Shaping a nanobody against ribonuclease VapC

How does a protein grip a surface that is both oily and charged? This site on the bacterial ribonuclease VapC mixes leucine, isoleucine and valine with arginines and other polar residues, spread over helices and loops. Covering a hydrocarbon surface is generally favorable, while stripping water from a charge carries a cost. Every structure and binding effect described here is inferred by computation, and none has been observed in an experiment.

The target sequence is: MKILDSDHCIAILRGRLDLQMQVGATEDLAVTSVSVAELMHGANRSQRPADNLARLDVLLAALVILPFDEATARRFGVLKAALEKSGSPLHDMDLQIASIALENNAPLVTHNRRHFSRIENLTREDWLAE

The binder, a nanobody, starts as: EVQLVESGGGVVQPGGSLRLSCAASGFTISNYIMYWYRQAAGIERELIASIPSSGLALYVDSVKGRFTISRDNSENTMYLQMNSLRAEDTGLYYCAAWNTDSENFWEGLDYWGQGTLVTVSS

Here is the predicted structure of the unmutated complex.
Amino acid sequence: MKILDSDHCIAILRGRLDLQMQVGATEDLAVTSVSVAELMHGANRSQRPADNLARLDVLLAALVILPFDEATARRFGVLKAALEKSGSPLHDMDLQIASIALENNAPLVTHNRRHFSRIENLTREDWLAE
Amino acid sequence: EVQLVESGGGVVQPGGSLRLSCAASGFTISNYIMYWYRQAAGIERELIASIPSSGLALYVDSVKGRFTISRDNSENTMYLQMNSLRAEDTGLYYCAAWNTDSENFWEGLDYWGQGTLVTVSS
């Protein structure tokens, strides 16, 4: 299982990323509920929210949606405190996404590799790199 | 004059098939993501399938396995093959074009067709 962040979801919707080239036929693709919230906000604030939600829903139906639940919330608290103590704070949404990826032992697929490099044991991939 | 014109709608029995066409004029579809939407009476229109200029087509669950979207950029035309039609597939079917070069992803939906009516009844 591999977890797409919102930038990869948008790349798929733009037709700029071919999932068949990146994954095997049996590998599940996932998205966090935190990334879904970001995508839902973008669609709902647009001038054509119903049309954009319909496009987003087609993509989301093809993905496993991973919740931010109690286990991931506990991991978030541990990670946030540790990063604050080391002077390397991260935005809360990114840390929530990372907590979900760590709890699921799954790679995070993101173009924002630099943001997530400060998180130990987080496997990262970038399918939008040159 | 820019137009998207759908054709191929009609009356068909449950389990039947139809092939819809969406012909574009006044622009080329090669730089667009093409969409099929449908609208039943009294309901907001819903997206059912999309196809980028290259890459994988996407479908909603209600049509997956039954409908196939395709495009022929040289004929400037998109198609929807509809198989195993059901009564709930009845509605007005629209094509739409979304500009892949739009800087704001959520605001790039440029052109709509007038629709073609599909009626599934015994």
């Amino acid at each position: 299982m591999k977890i797409l962040d919102s930038d990869h979801c948008i790349a798929i919707l733009r037709g700029r990323l071919d999932l068949q080239m990146q994954v095997g036929a049996t590998e599940d693709l996932a998205v966090t509920s935190v990334s879904v919230a970001e995508l839902m906000h973008g669609a709902n604030r647009s001038q054509r929210p119903a049309d954009n939600l319909a496009r987003l829903d087609v993509l989301l139906a093809a993905l496993v949606i991973l919740p931010f639940d109690e286990a991931t919330a506990r991991r978030f608290g541990v990670l946030k405190a540790a990063l604050e103590k080391s002077g390397s704070p991260l935005h809360d949404m990114d840390l929530q996404i990372a907590s979900i990826a760590l709890e699921n032992n799954a790679p995070l697929v993101t173009h924002n590799r630099r943001h997530f490099s400060r998180i130990e044991n987080l496997t990262r991939e970038d399918w939008l790199a040159e | 004059e820019v137009q998207l014109v759908e054709s191929g709608g009609g009356v068909v029995q449950p389990g039947g098939s139809l092939r819809l066409s969406c012909a574009a004029s006044g622009f080329t579809i090669s730089n667009y993501i093409m969409y099929w939407y449908r609208q039943a009476a009294g309901i907001e229109r819903e997206l059912i399938a999309s196809i980028p200029s290259s890459g994988l087509a996407l479908y909603v669950d209600s049509v997956k396995g039954r409908f196939t979207i395709s495009r022929d950029n040289s004929e400037n035309t998109m198609y929807l093959q509809m198989n195993s039609l059901r009564a709930e597939d009845t509605g007005l079917y629209y094509c739409a074009a979304w500009n892949t070069d739009s800087e704001n992803f959520w605001e790039g939906l440029d052109y709509w067709g007038q629709g073609t009516l599909v009626t599934v009844s015994s």

Residues are numbered sequentially along each chain, with no antibody numbering scheme. All edits are to the binder, and each candidate is built on the running best and compared with it.

What happens if we make Trp98→Gln and Glu107→Thr in CDR3, the third binding loop? The tryptophan rests against target Arg14 and Arg55, while the glutamate lies along target Ser46 and Gln47 and hydrogen bonds to the Gln47 backbone. The pair is predicted to weaken binding. No reliable model of the complex emerges, and we cannot divide the blame.

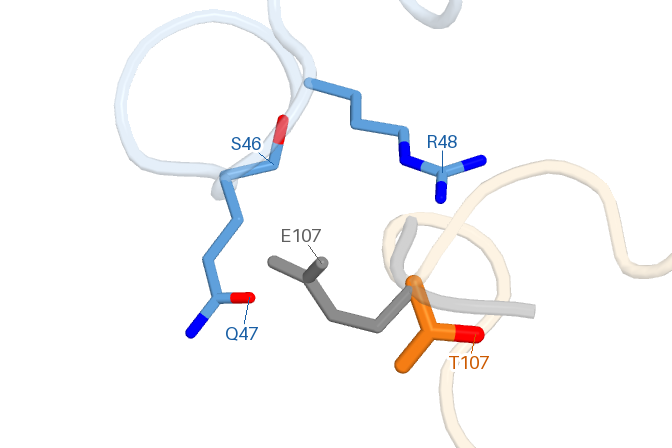
Glu107→Thr beside target Ser46, Gln47 and Arg48, with the old side chain gray, the new one orange and target residues blue. These views use one predicted model apiece and draw its polar contacts as dashes; some don't hold up in repeat predictions, and the text doesn't count them.

What about Glu107→His alone, changing only that partner of target Ser46 and Gln47? The predicted effect is negative. The binder's placement is uncertain, but a histidine ring may be unable to reproduce glutamate's charge and hydrogen bond geometry.

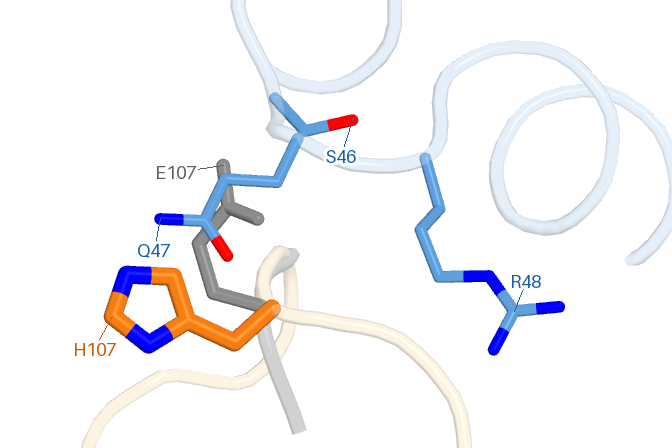
Glu107→His beside target Ser46, Gln47 and Arg48.

How does Trp106→Lys fare? This CDR3 tryptophan nestles among target Ile10, Leu39, Gly42, Ala43 and Asn52, and its backbone hydrogen bonds to Asn52. The edit is expected to hurt badly. New contacts cannot be assigned with confidence, though a flexible, charged chain is probably a poor filling for a largely nonpolar pocket.

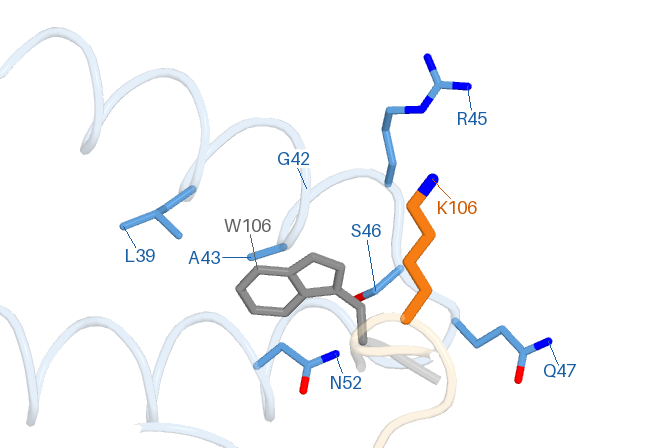
Trp106→Lys among target residues including Leu39, Gly42, Ala43 and Asn52.

What follows from combining Thr100→Asp, Trp106→Tyr and Leu109→Glu in CDR3? The threonine's backbone bonds to target Arg16, the tryptophan fills that pocket, and the leucine grazes target Arg48 and Asp51. This candidate is predicted to strengthen binding and becomes the running best.

Tyr106 keeps the backbone bond to target Asn52, adds a hydrogen bond to the target's Leu39 backbone, and contacts its Gly42, Ala43, Ser46, Asn52 and Leu56. The new acids make only marginal contact. Elsewhere, binder Ser54, Leu58 and Trp98 gain contacts with target Gly15, Leu59 and Arg48 respectively, while framework Tyr37 and Arg45 let go of target Asp51. Extra negative charge may suit the nearby arginines, but no single edit can take the credit.

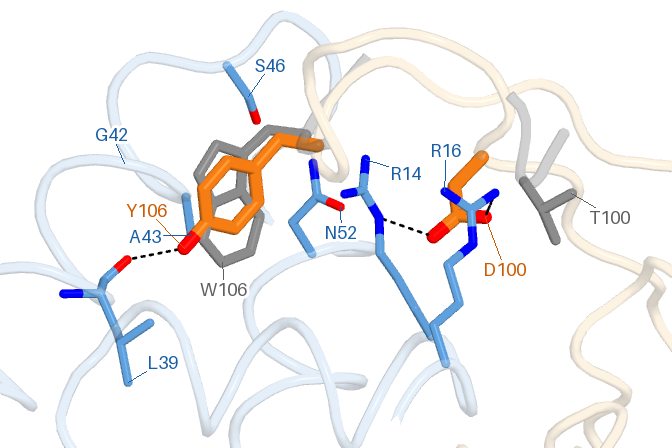
Trp106→Tyr and Thr100→Asp with target residues including Arg14, Arg16, Leu39 and Asn52.

What should we expect from Tyr59→Arg in CDR2, with Glu103→Ile and Gly108→Ala in CDR3? The tyrosine brushes target Val58 and Ala61, the glutamate skims target Arg14, and the glycine's backbone bonds to target Arg48. Together they are predicted to diminish binding sharply. There is no dependable structure to inspect; repulsion from the added positive charge and strain at the former glycine are both possible.

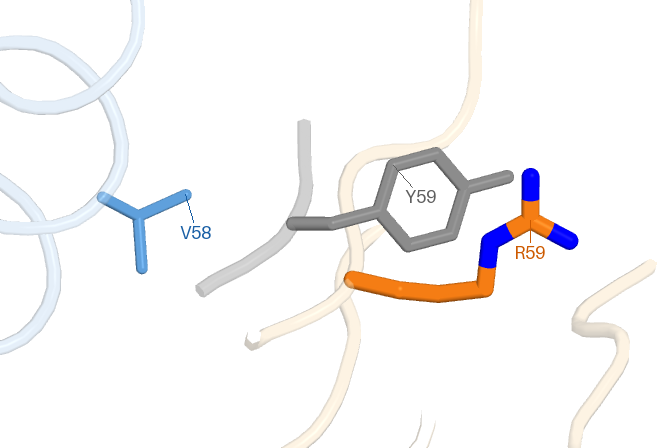
Tyr59→Arg near target Val58.

And if Tyr106→Asn comes with Glu107→Val, changing both the pocket residue and the partner of target Ser46 and Gln47? The predicted effect is strongly negative. No convincing bound arrangement is found. Losing the ring and losing the carboxylate could each contribute.

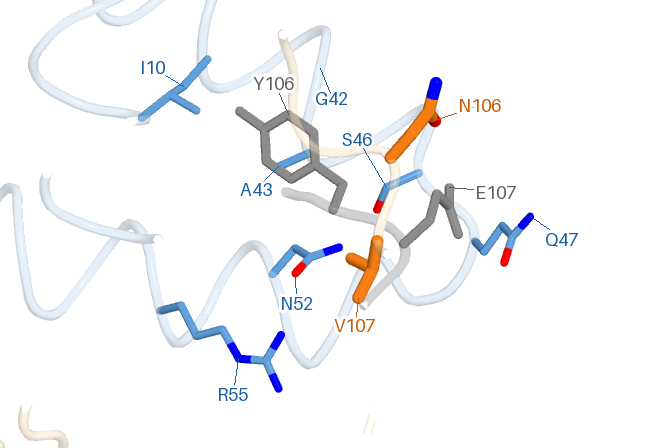
Tyr106→Asn and Glu107→Val with target residues including Gly42, Ser46, Gln47 and Asn52.

Where do Phe105→Tyr and Tyr106→Leu take us? The CDR3 phenylalanine leans on target Ile10, Leu13 and Arg14, next door to the tyrosine in the pocket. These edits are expected to hurt greatly. The geometry is unresolved, but a hydroxyl may be unwelcome on that oily patch, and leucine may fill the pocket less well than a flat ring.

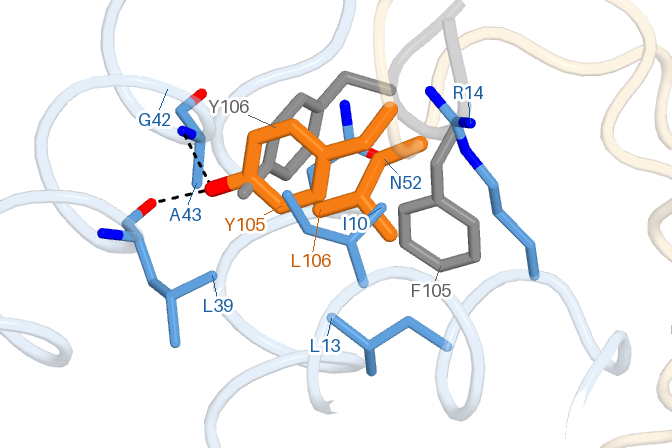
Tyr106→Leu and Phe105→Tyr with target residues including Ile10, Leu13, Arg14 and Leu39.

What does Asp100→Ala do, removing an acid that only grazes target Arg14 and Arg16? It is predicted to boost binding and is carried forward. Ala100 has just a glancing contact with target Arg14, but the backbone of binder Asp101 now bonds to that arginine, while binder Glu107 loses contact with target Ser46. Perhaps the small side chain lets the loop settle more comfortably. An acid near arginines does not automatically form a salt bridge.

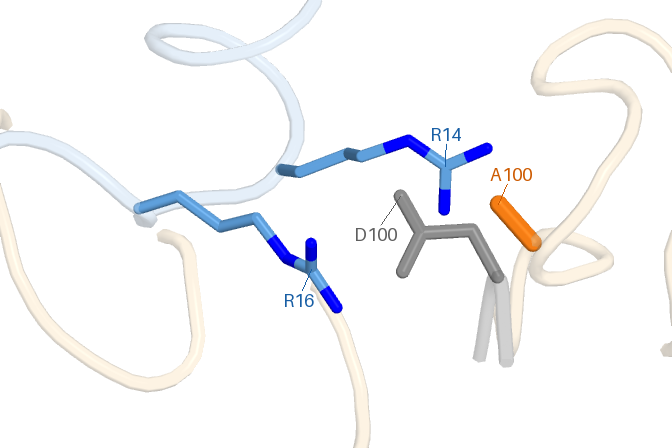
Asp100→Ala near target Arg14 and Arg16.

What if Tyr106→Trp now replaces the ring that hydrogen bonds to the target's Leu39 backbone? Predicted binding is essentially unchanged, so the running best keeps tyrosine. Tryptophan gives up that bond but presses against target Ile10 and Leu39, and binder Glu107 regains target Ser46. The two rings seem to offer comparable ways of filling the pocket.

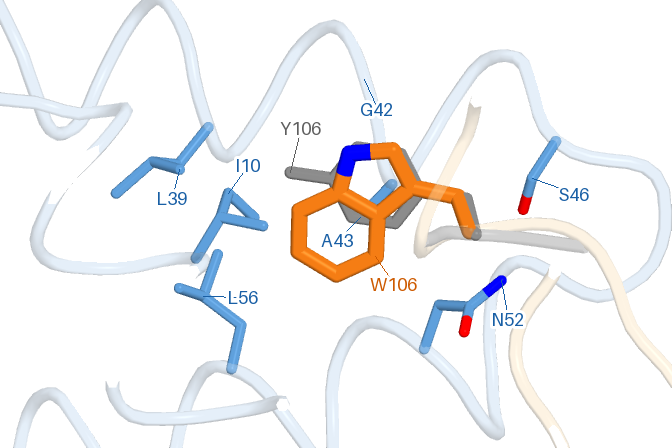
Tyr106→Trp among target residues including Ile10, Leu39, Asn52 and Leu56.

How much does Ser102→Ala matter, at a CDR3 residue whose backbone bonds to target Arg14? The predicted effect is about neutral, and serine stays. Alanine makes the same backbone bond, which suggests that the hydroxyl is dispensable.

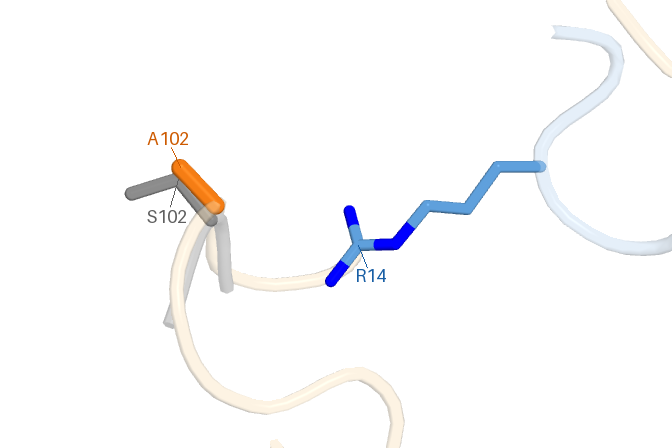
Ser102→Ala beside target Arg14.

What comes of Glu107→Ser with Asp110→Tyr? The glutamate bonds to the target's Gln47 backbone, and the CDR3 aspartate forms a salt bridge with target Arg48 while lying near the like charge of target Asp51. This candidate is predicted to weaken binding severely. It cannot be placed reliably on the target. Losing both acids' interactions may outweigh any relief from repulsion.

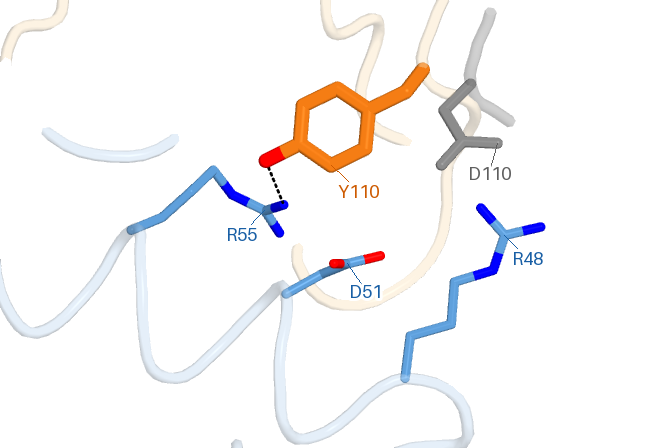
Asp110→Tyr near target Arg48, Asp51 and Arg55.

How does the site respond to Ser50→Phe in CDR2 and Glu103→Trp in CDR3? The old residues lightly touch target Val58 and Arg14 respectively. The predicted effect is large and negative. Yet Phe50 meets target Leu13 and Val58, the Trp103 backbone bonds to target Arg14, and binder Tyr35 bonds to target Arg55. Binder Gly108 does lose its bond to target Arg48, but the contacts alone do not explain so large a drop.

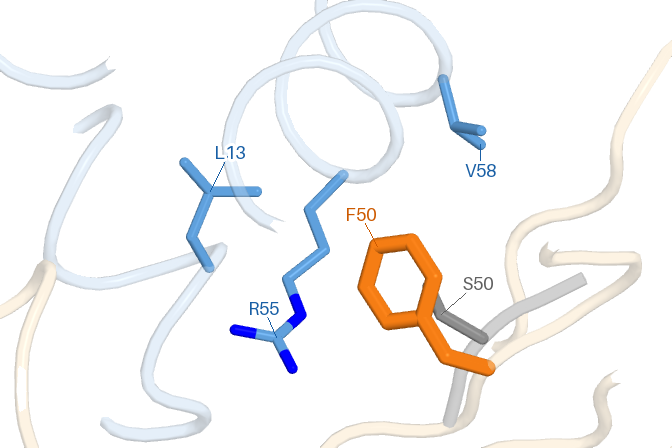
Ser50→Phe near target Leu13, Arg55 and Val58.

What happens when Ser54→Asn accompanies Tyr106→Trp? The CDR2 serine bonds to the target backbone at Gly15, as the tyrosine does at Leu39. The combination is expected to help, and both edits enter the running best. Asn54 lies against target Gly15 and bonds to the backbones of Gly15 and Leu17, while Trp106 again reaches target Ile10. Since tryptophan alone is neutral in this background, the gain probably comes from asparagine, whose longer amide can span more of the target loop.

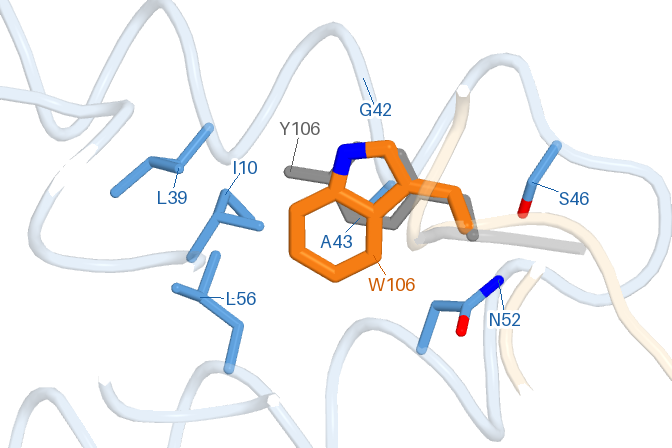
Tyr106→Trp with target residues including Ile10, Leu39, Gly42 and Ala43.

And Ser102→Gly, at the serine whose backbone holds target Arg14? It is predicted to diminish binding greatly. The backbone bond survives, binder Ala100 gains one to target Arg14, and binder Asp101 gains a salt bridge with target Arg16, so the contacts offer no explanation. Because alanine is tolerated here, glycine's flexibility is a plausible cause: a looser loop costs more to order.

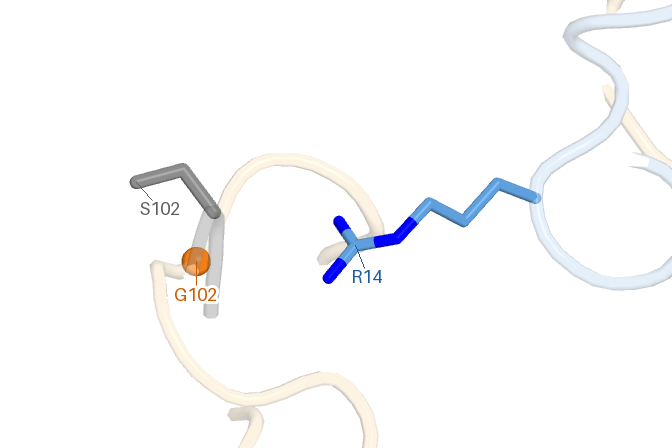
Ser102→Gly beside target Arg14.

What do we get from Pro52→Arg with Phe105→Gln? The CDR2 proline sits against target Gly15, and the phenylalanine covers target Ile10, Leu13 and Arg14. The pair is expected to hurt severely. Arg52 bonds to the target's Ile12 backbone. Gln105 gains a backbone bond to target Arg14 but packs against Ile10 alone, and binder Asn54 loses target Gly15. The new polar contacts apparently cannot repay what is lost.

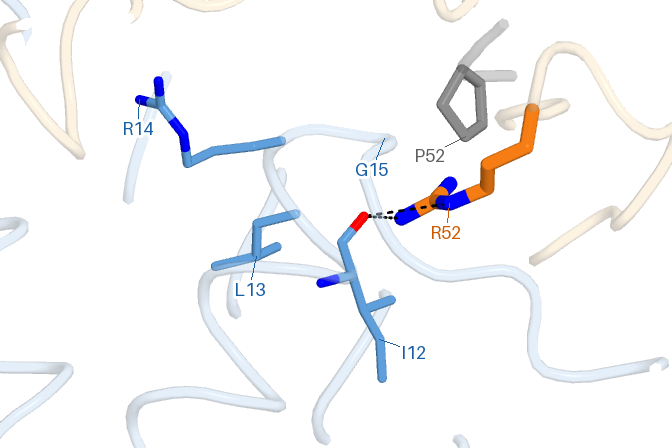
Pro52→Arg beside target Ile12, Leu13, Arg14 and Gly15.

What difference does Ile33→Val make, trimming a CDR1 residue at the fringe of target Leu13 and Arg14? The edit is predicted to weaken binding. Valine keeps those faint contacts, but binder Asn54 loses its hold on target Gly15 and Leu17. Isoleucine may act indirectly, propping CDR2 in position.

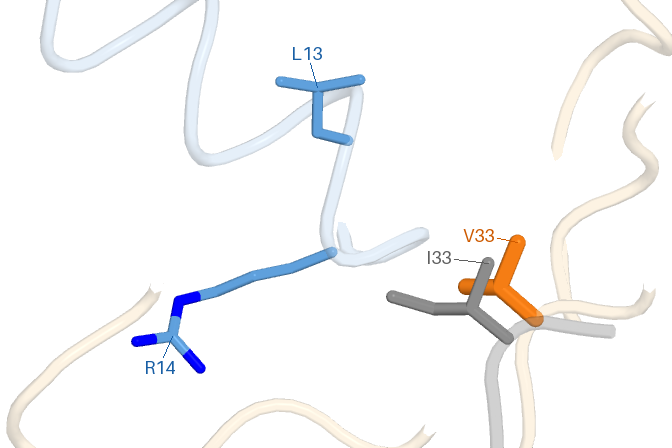
Ile33→Val near target Leu13 and Arg14.

How does Glu107→Leu fare, where the acid rests on target Ser46 and Gln47 and bonds to the latter's backbone? Its predicted effect is strongly negative. Leucine still touches target Gln47 but makes no hydrogen bond. Despite some gains elsewhere, binder Asn54, Leu56 and Leu58 lose contacts with target Leu17, Leu19 and Leu59 respectively. Similar bulk seems no substitute for the carboxylate.

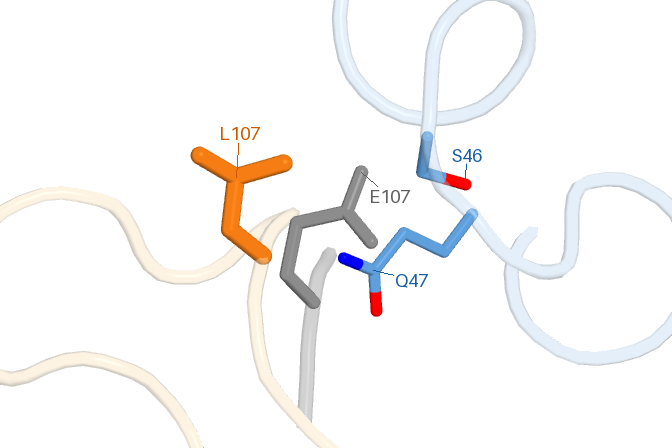
Glu107→Leu beside target Ser46 and Gln47.

The best design overall is the candidate that adds Ser54→Asn and restores Trp106. Its net edits are Ser54→Asn, Thr100→Ala and Leu109→Glu, which together are predicted to strengthen binding greatly over the start, with a confidently modelled interface.

Its sequence is: EVQLVESGGGVVQPGGSLRLSCAASGFTISNYIMYWYRQAAGIERELIASIPSNGLALYVDSVKGRFTISRDNSENTMYLQMNSLRAEDTGLYYCAAWNADSENFWEGEDYWGQGTLVTVSS

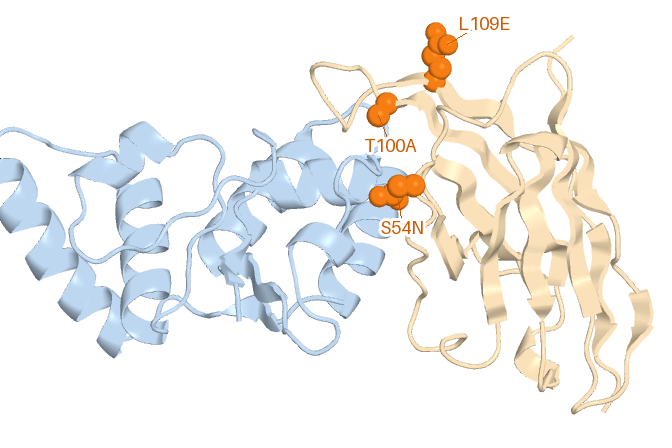
The whole final complex, with the target pale blue, the binder pale orange and side chains that differ from the start as orange spheres.

So what does this target want from a binder? The predictions favor an aromatic core in CDR3: phenylalanine at 105 against target Ile10, Leu13 and Arg14, and tryptophan or tyrosine at 106 in the pocket around target Leu39, Gly42 and Ala43. Beside it they favor binder Glu107, bonded to the target's Gln47 backbone. Binder Trp98, Gly108 and Asp110 gather around target Arg48, though they, like Phe105, are changed only alongside other edits.

Around that core, the models favor binder Asn54 for the target backbone at Gly15 and Leu17, isoleucine at 33, alanine at 100, and serine or alanine at 102. Binder Leu47, Leu56 and Leu58 supply further nonpolar contact. The predictions argue against a nonaromatic residue at 106, replacing Glu107, glycine at 102, and bulky rings at 50 and 103 together, even where an edit adds contacts.